Client: My target is bacterial dihydrofolate reductase: MGRNRAIGREGRLPWRLPAEMRHFRRTTMGKAVVMGRRTYESIGGPLKGRTNIVLTRDPGFRAPGCEVRHSVAELLQDRRPLYVIGGAEVYRQFLPHADEMILTRIDHDFEGDAFFPAWSEDEWELVGSTPHPRDEENPYDFVVEHYRRRRIPAGGAGQTEPEGD

My starting design is a 90-residue minibinder: MPSPRVTLVILLLLVQAFAGVWLALEAMSEAEQRRTIRELRRELDRAIAGEDEDEQRFIRLAFAWFASFFLDAMRRRRAAAGGKPPPPDD

The predicted pose of the binder on its target:
């Protein structure tokens, strides 16, 4: 009779969001995805149809069906676009090098920052937003947001080039 | 020559959807937090056992993100309170 019963009382576990799953699949299918060793172990195997790259410092680590790499610097020599899928430590290592972020969130109006990556809107520009209304299968309204890193940190769009920062 | 394009893919929907779970975990000791996360993971695995393998892995990925961000936040909070930072979970 613990807190676990309160969390799992509904007839559906809250971790099933088919629209978000389809978005993730569409975003990553056919791509090179990068994950940490703990994330790889948590998901229990490679994601189908994607080139799976596991980042770990252990030179003896083997992950069948995956590429194994041992440093961020090594991955930054890769010619393929890289899609980083976590976890928190790998995210932190890649954040200084990231060109884009794709986020899925319930609420546009930001009130809690404990869930968000440490990033600044001065450094990141929202370039796309796709709403997904709730329906029978997806119990939450959510939005997919696409951010691109600003190459010029100046704030004013009309101060230098017509395009701005 | 530009380096490869790097895109971070972050599923904040699941973390935000379970703000109540986050708050309940915050009220626990560190040992209880870890135990409860393991219990939730076990419940999750049972609930999704009938799903397609790719879907199971996606759902486990989302759970791993929730747990990872929560434990990282607690580590940062404890460090900010003037205590010695705990070692990483890894």
């Amino acid at each position: 009779m613990g807190r676990n019963r309160a969390i799992g009382r509904e007839g559906r576990l809250p971790w099933r969001l088919p629209a978000e799953m389809r978005h993730f699949r569409r975003t990553t299918m056919g791509k090179a995805v990068v994950m940490g060793r703990r994330t790889y172990e948590s998901i229990g195997g490679p994601l189908k149809g994607r080139t799976n790259i596991v980042l770990t410092r252990d030179p003896g680590f083997r992950a069948p069906g995956c590429e194994v790499r041992h440093s961020v610097a090594e991955l930054l020599q890769d010619r393929r676009p890289l899609y980083v899928i976590g976890g928190a430590e790998v995210y932190r290592q890649f954040l200084p090098h990231a060109d884009e972020m794709i986020l899925t969130r319930i609420d546009h109006d930001f009130e809690g920052d404990a869930f968000f990556p440490a990033w600044s809107e001065d450094e990141w520009e929202l370039v796309g937003s796709t709403p997904h209304p709730r329906d029978e299968e997806n119990p939450y309204d959510f939005v997919v947001e696409h951010y691109r890193r600003r190459r010029i940190p100046a704030g004013g769009a009309g101060q230098t080039e017509p395009e701005g920062d | 020559m530009p380096s490869p394009r790097v895109t971070l893919v972050i599923l904040l929907l699941l973390v935000q959807a379970f703000a109540g779970v986050w708050l309940a975990l915050e009220a626990m000791s560190e040992a209880e937090q870890r135990r409860t996360i393991r219990e939730l993971r076990r419940e999750l695995d049972r609930a999704i056992a009938g799903e397609d393998e790719d879907e199971q892995r996606f759902i486990r990925l989302a759970f791993a993100w929730f747990a990872s961000f929560f434990l990282d936040a607690m580590r940062r909070r404890r460090a900010a309170a003037g205590g010695k930072p705990p070692p990483p979970d890894d």

Where do they meet?

Consultant: The binder's strand, Val6 to Leu11, pairs with target strands around Val84 and Ile102. Its first helix lies among the target's Pro14, Arg105 and Phe115, its second reaches Trp15, and its third faces Met21, Phe24 and Ile43. All structures and binding outcomes here are computed, and none is measured.

Client: Suppose D72E were present. Would this become a poorer binder?

Consultant: No, it is predicted to be about as good. In the third helix, Asp72 forms a salt bridge with the target's Arg92. The longer glutamate gives that up and rests against the target's Phe116, with no evident net benefit. The starting design remains the baseline.

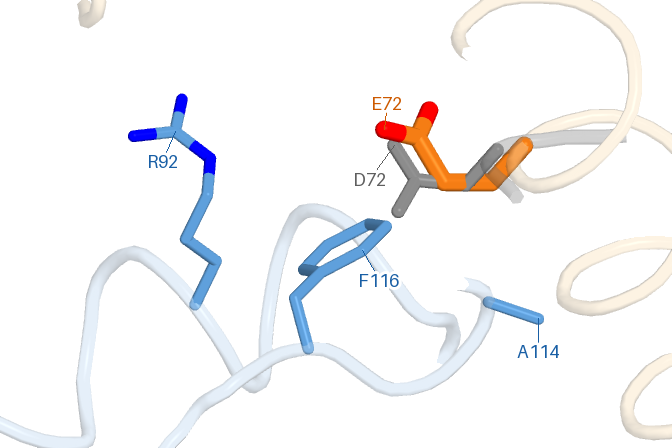
D72E near the target's Arg92 and Phe116, with the old side chain gray, the new one orange and target residues blue. These views use one predicted model apiece and draw its polar contacts as dashes; the discussion ignores those that don't recur across predictions.

Client: Is L61D likely to harm binding?

Consultant: Yes, the prediction is far worse. Leu61, in the third helix, sits against the target's Phe24 and Ile43. The aspartate design has no reliable pose, so its contacts are unknown, but burying a charge against that hydrophobic pair is probably costly. Leu61 stays.

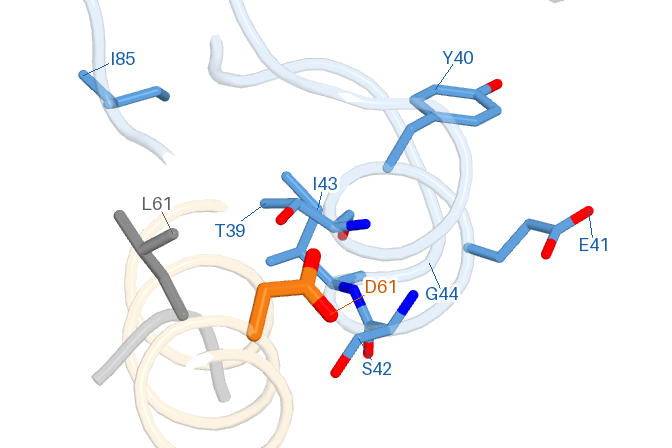
L61D laid onto the earlier design's pose, near the target's Thr39, Ile43 and Ile85.

Client: My colleague thinks S3R binds more poorly than the baseline. Is that true?

Consultant: No, it is predicted to bind more strongly. Ser3, in the binder's opening loop, has no consistent partner. Arginine reaches the target, forming a salt bridge with Asp99 and a hydrogen bond to the His97 backbone, which plausibly secures the approach to the strand. S3R joins the baseline.

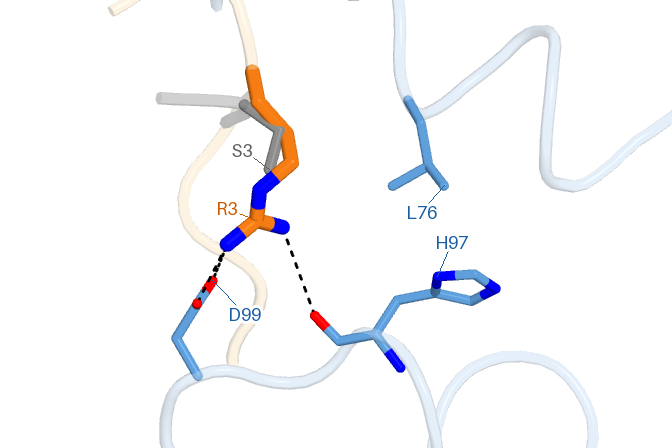
S3R beside the target's His97 and Asp99.

Client: Suppose T7M were present. Would binding weaken?

Consultant: Yes, it is predicted to weaken. Either residue at this strand position pairs with the backbone of the target's Leu82 and Val84 and touches Tyr83, Glu100 and Ile102, so the contacts don't explain the drop. Threonine's branching near the backbone may suit a strand better. Thr7 is kept.

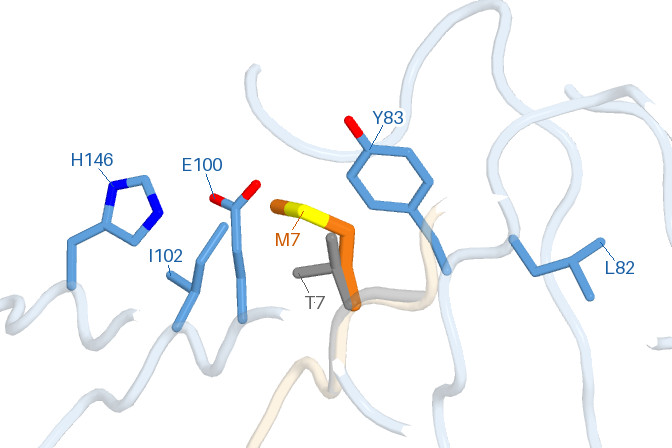
T7M among the target's Tyr83, Glu100 and Ile102.

Client: Are I59A and W65L together likely to be harmful?

Consultant: No, the predictions call them beneficial. Both lie in the third helix. Ala59 keeps isoleucine's contact with the target's Trp15, while Leu65 exchanges tryptophan's packing and hydrogen bond with the target's Tyr91 for contact with Gly86. Smaller side chains may let the helix settle better, though neither mutation can be credited alone. Both are carried forward.

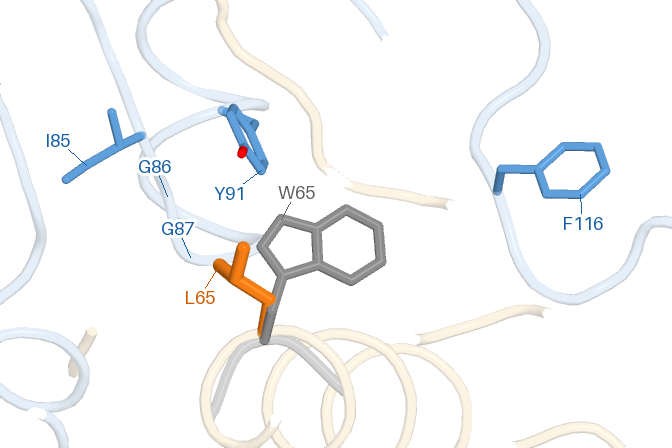
W65L near the target's Gly86 and Tyr91.

Client: Does R57E bind more poorly than the baseline, as my colleague thinks?

Consultant: No, predicted binding is comparable. Arg57, in the third helix, touches the target's Ile43 and Gly45 and hydrogen-bonds to the Pro46 backbone. Glutamate instead meets the target's Leu47, bonds to the Lys48 backbone and forms a salt bridge with Arg50. That loop seems to offer partners for either charge. Arg57 stays.

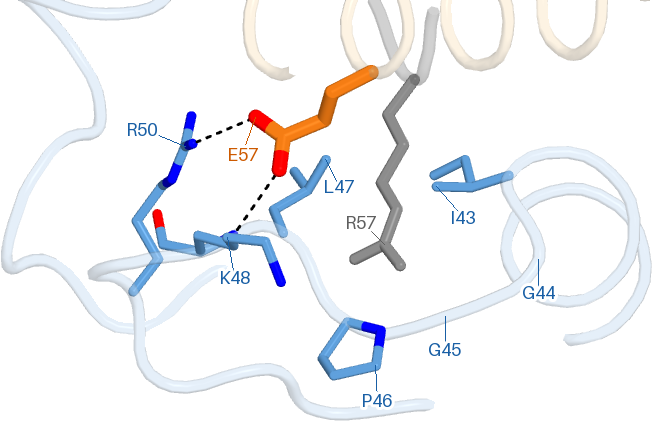
R57E along the target's Pro46, Lys48 and Arg50.

Client: Suppose the binder carried F18L. Would it be poorer?

Consultant: No, it is predicted to be better. In the first helix, leucine lies against the target's Leu13 and Pro14, just as phenylalanine does. Elsewhere, the binder's Leu12 gains contact with the target's Arg105. The smaller side chain may fit this loop more easily, though the contacts don't establish why. F18L enters the baseline.

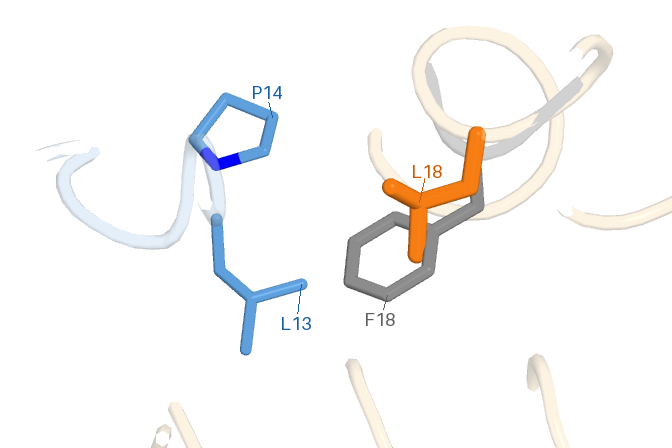
F18L against the target's Leu13 and Pro14.

Client: Is R5V with I48L likely to hurt?

Consultant: No, the pair is predicted to be neutral. In the opening loop, Val5 keeps arginine's backbone pairing with the target's Leu82 and its contact with Asp99, suggesting the charge matters little. In the second helix, residue 48 moves from the target's Trp15 to Arg16. Neither mutation is adopted.

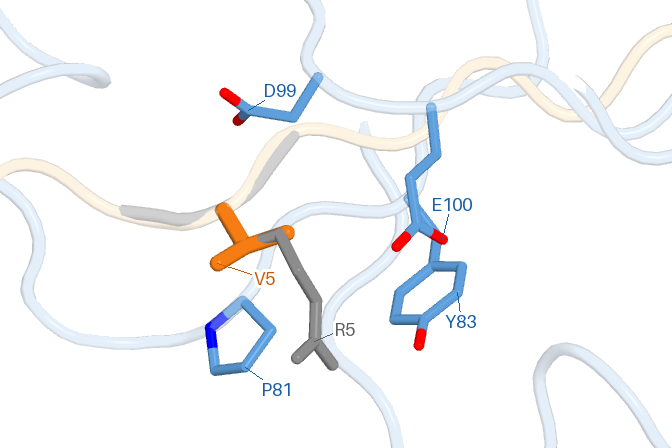
R5V near the target's Pro81, Tyr83 and Asp99.

Client: My colleague expects G50F with R60L to bind more poorly. What is your opinion?

Consultant: The predictions agree, and by a large margin. Neither glycine nor phenylalanine at binder loop position 50 holds a lasting target contact. In the third helix, Leu60 keeps arginine's contact with the target's Ile43 but loses Ser42, and the binder shifts position. The loop may need glycine's flexibility, or position 60 a long polar side chain; this design cannot separate the two. The baseline stands.

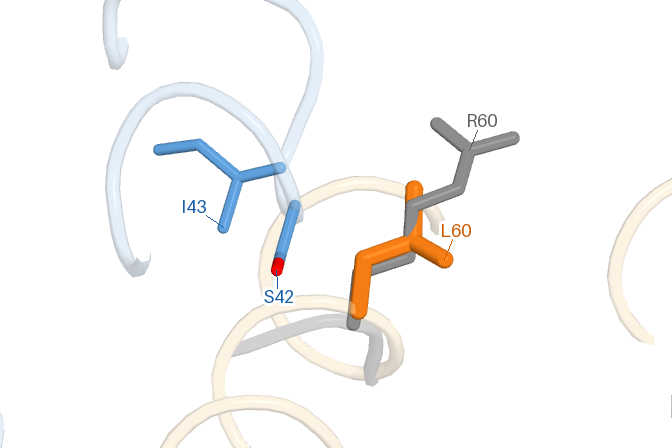
R60L beside the target's Ser42 and Ile43.

Client: Suppose L12S were present. Would binding suffer?

Consultant: No, it is expected to stay about level. Leu12 starts the first helix, pairing with the backbone of the target's Thr104 and touching Arg105. Serine also hydrogen-bonds to that backbone, touches the target's Phe115 and bonds to Glu20 through its own backbone. These polar contacts may offset the lost bulk. Leu12 remains.

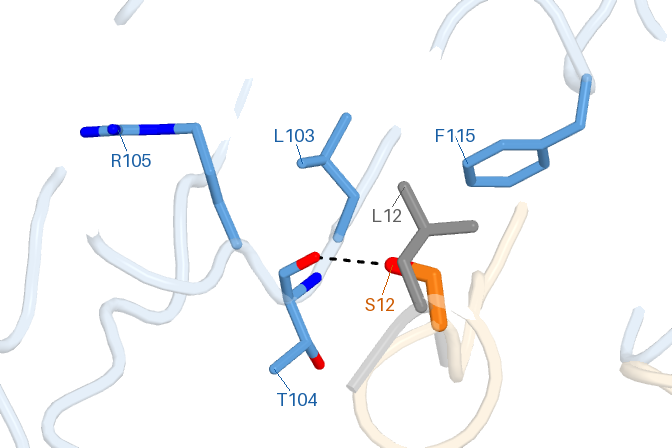
L12S near the target's Thr104, Arg105 and Phe115.

Client: Are V6I and Q16E likely to be harmful together?

Consultant: No, their computed effect is neutral. On the strand, Ile6 keeps valine's backbone bonds but trades the target's Leu82 for Phe94. In the first helix, Glu16 retains glutamine's contacts with the target's Arg105, Ile106 and Phe110 and adds a salt bridge to Arg105. Even with that bridge, the pair brings no clear gain and is not kept.

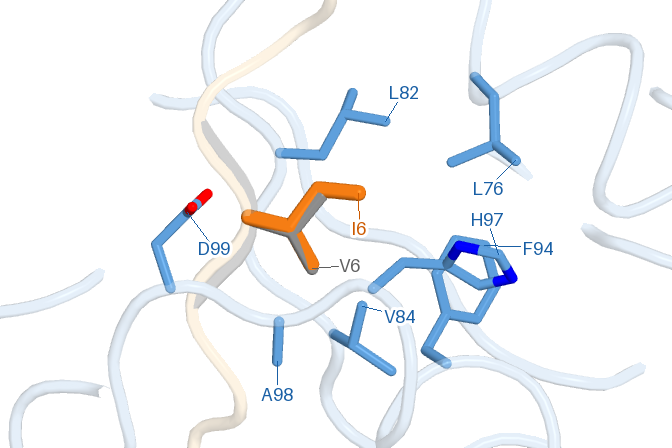
V6I among the target's Leu82, Phe94 and Ala98.

Client: Is it true, as my colleague suspects, that A47L with F58Y weakens binding?

Consultant: No, modelled binding is comparable. In the second helix, Leu47 adds the target's Leu13 to alanine's contact with Trp15. In the third, Tyr58 stays against the target's Glu20 and Met21 and gains a hydrogen bond to Glu20, but loses Phe24. The gains and losses may cancel, and the baseline is unchanged.

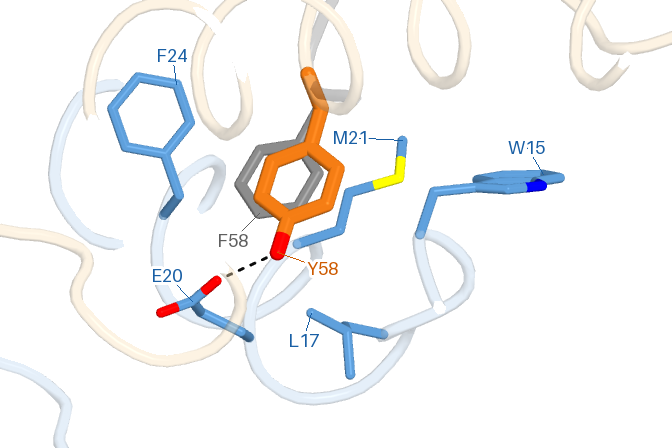
F58Y beside the target's Glu20, Met21 and Phe24.

Client: Suppose I10M were present. Would this be a poorer binder?

Consultant: No, about as good, by prediction. On the strand, Ile10 nestles among the target's Tyr91, Met101, Leu103 and Phe116. Methionine keeps Tyr91 and Leu103, reaches the target's Pro117 and preserves the backbone pairing with Ile102 and Thr104. The pocket appears to accept either shape. Ile10 stays.

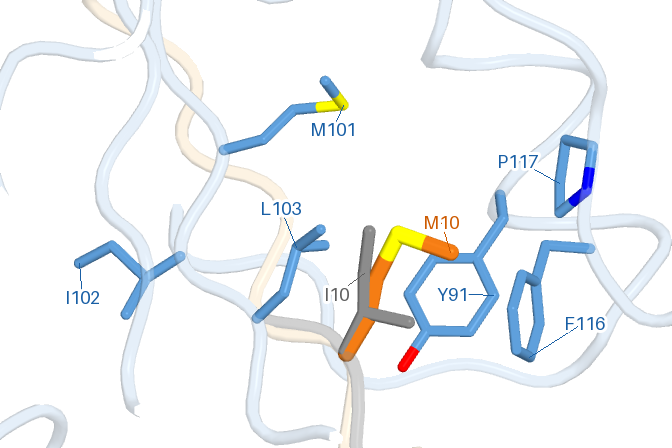
I10M among the target's Tyr91, Leu103, Phe116 and Pro117.

Client: Is L18I likely to harm binding?

Consultant: Yes, the predicted loss is large. Leu18, in the first helix, contacts the target's Leu13 and Pro14, whereas isoleucine contacts Pro14 and Trp15. The binder's Leu14 also loses the target's Pro14, and the binder's Leu44 loses Trp15, although other contacts appear. Branching next to the backbone may strain the helix and disturb its neighbours' fit. Leu18 is retained.

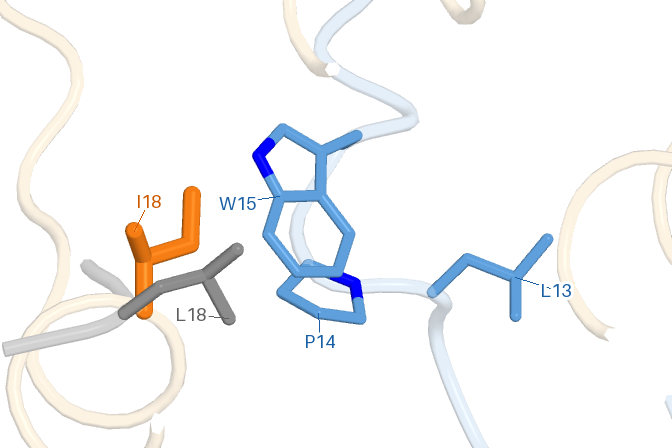
L18I beside the target's Leu13, Pro14 and Trp15.

Client: My colleague thinks L11P binds more poorly than the baseline. Do you agree?

Consultant: No, predicted binding is similar. Leu11 touches the target's Glu20 and Phe24, and proline keeps only Glu20. However, the backbones of the binder's Leu12 and Leu13 gain hydrogen bonds to that glutamate. Proline may be tolerated because the strand ends here and a helix begins. The baseline keeps Leu11.

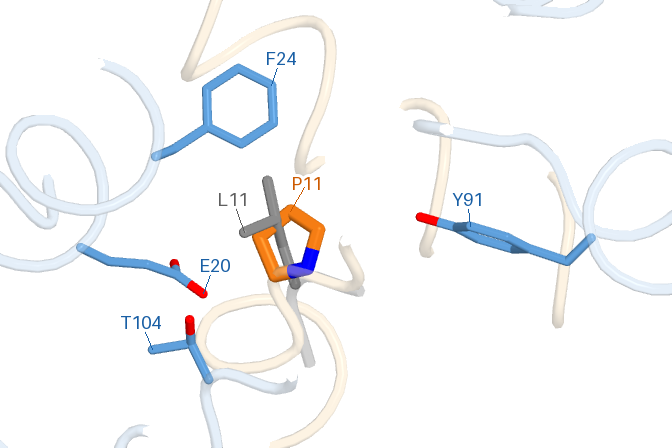
L11P near the target's Glu20 and Phe24.

Client: Suppose the design had L14Y. Would it bind less well?

Consultant: No, it is expected to bind about as well. In the first helix, Leu14 rests on the target's Pro14. Tyrosine keeps that contact, hydrogen-bonds to the Pro14 backbone and reaches the target's Leu17. The contacts don't explain why these additions bring no clear benefit. Leu14 stays.

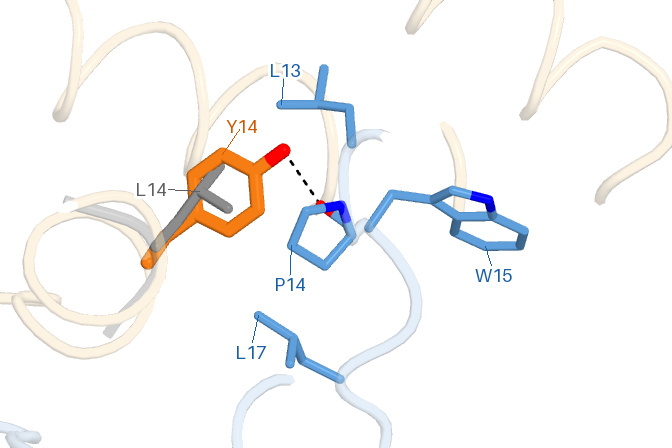
L14Y beside the target's Pro14 and Leu17.

Client: Is I10A likely to be harmful?

Consultant: No, it is predicted to be neutral. Alanine loses isoleucine's contacts with the target's Met101 and Leu103, but still touches Tyr91 and Phe116 and pairs with Ile102 and Thr104. Taken with I10M, this suggests that backbone pairing matters more than side-chain size at this strand position. The baseline is unchanged.

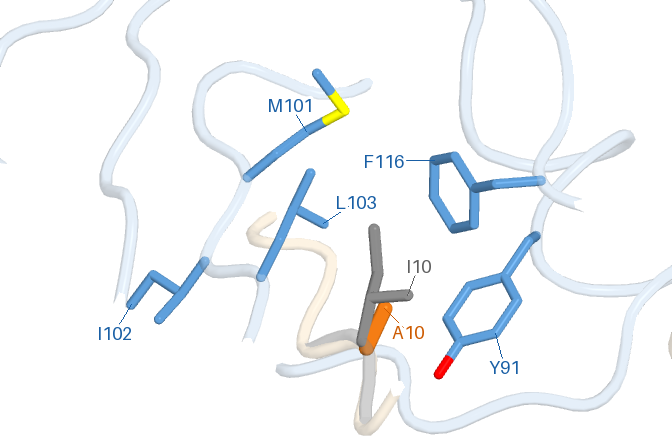
I10A among the target's Tyr91, Met101, Leu103 and Phe116.

Client: Which design is best overall?

Consultant: The one carrying S3R, F18L, I59A and W65L. It is predicted to bind far better than the start, and its interface is modelled with confidence. Its sequence is: MPRPRVTLVILLLLVQALAGVWLALEAMSEAEQRRTIRELRRELDRAIAGEDEDEQRFARLAFALFASFFLDAMRRRRAAAGGKPPPPDD

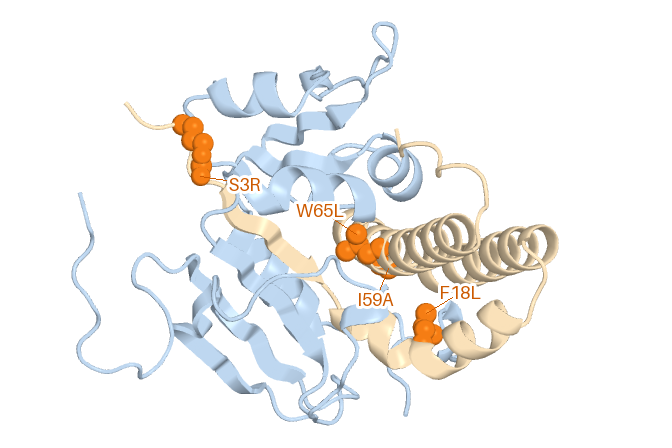
The final complex, with the target pale blue, the binder pale orange and side chains that differ from the start as orange spheres.

Client: So what does this target want from a binder?

Consultant: The predictions favor a strand through binder positions 6 to 11, paired with the target's Leu82 and Val84 on one side and Glu100, Ile102 and Thr104 on the other. Threonine is preferred to methionine at position 7, and an arginine at position 3 can reach the target's Asp99.

In the helices, they favor leucine at position 61 against the target's Phe24 and Ile43, and leucine at position 18 against its Leu13 and Pro14. Shape seems to matter at 18, where phenylalanine does worse and isoleucine far worse. The binder's smaller Ala59 and Leu65 are favored as a pair.

Binder positions 10, 11, 12, 14, 57 and 72 tolerate the mutations considered, and an added hydrogen bond or salt bridge does not guarantee better predicted binding. The predictions argue against Met7, and strongly against Asp61, Ile18, or Phe50 together with Leu60.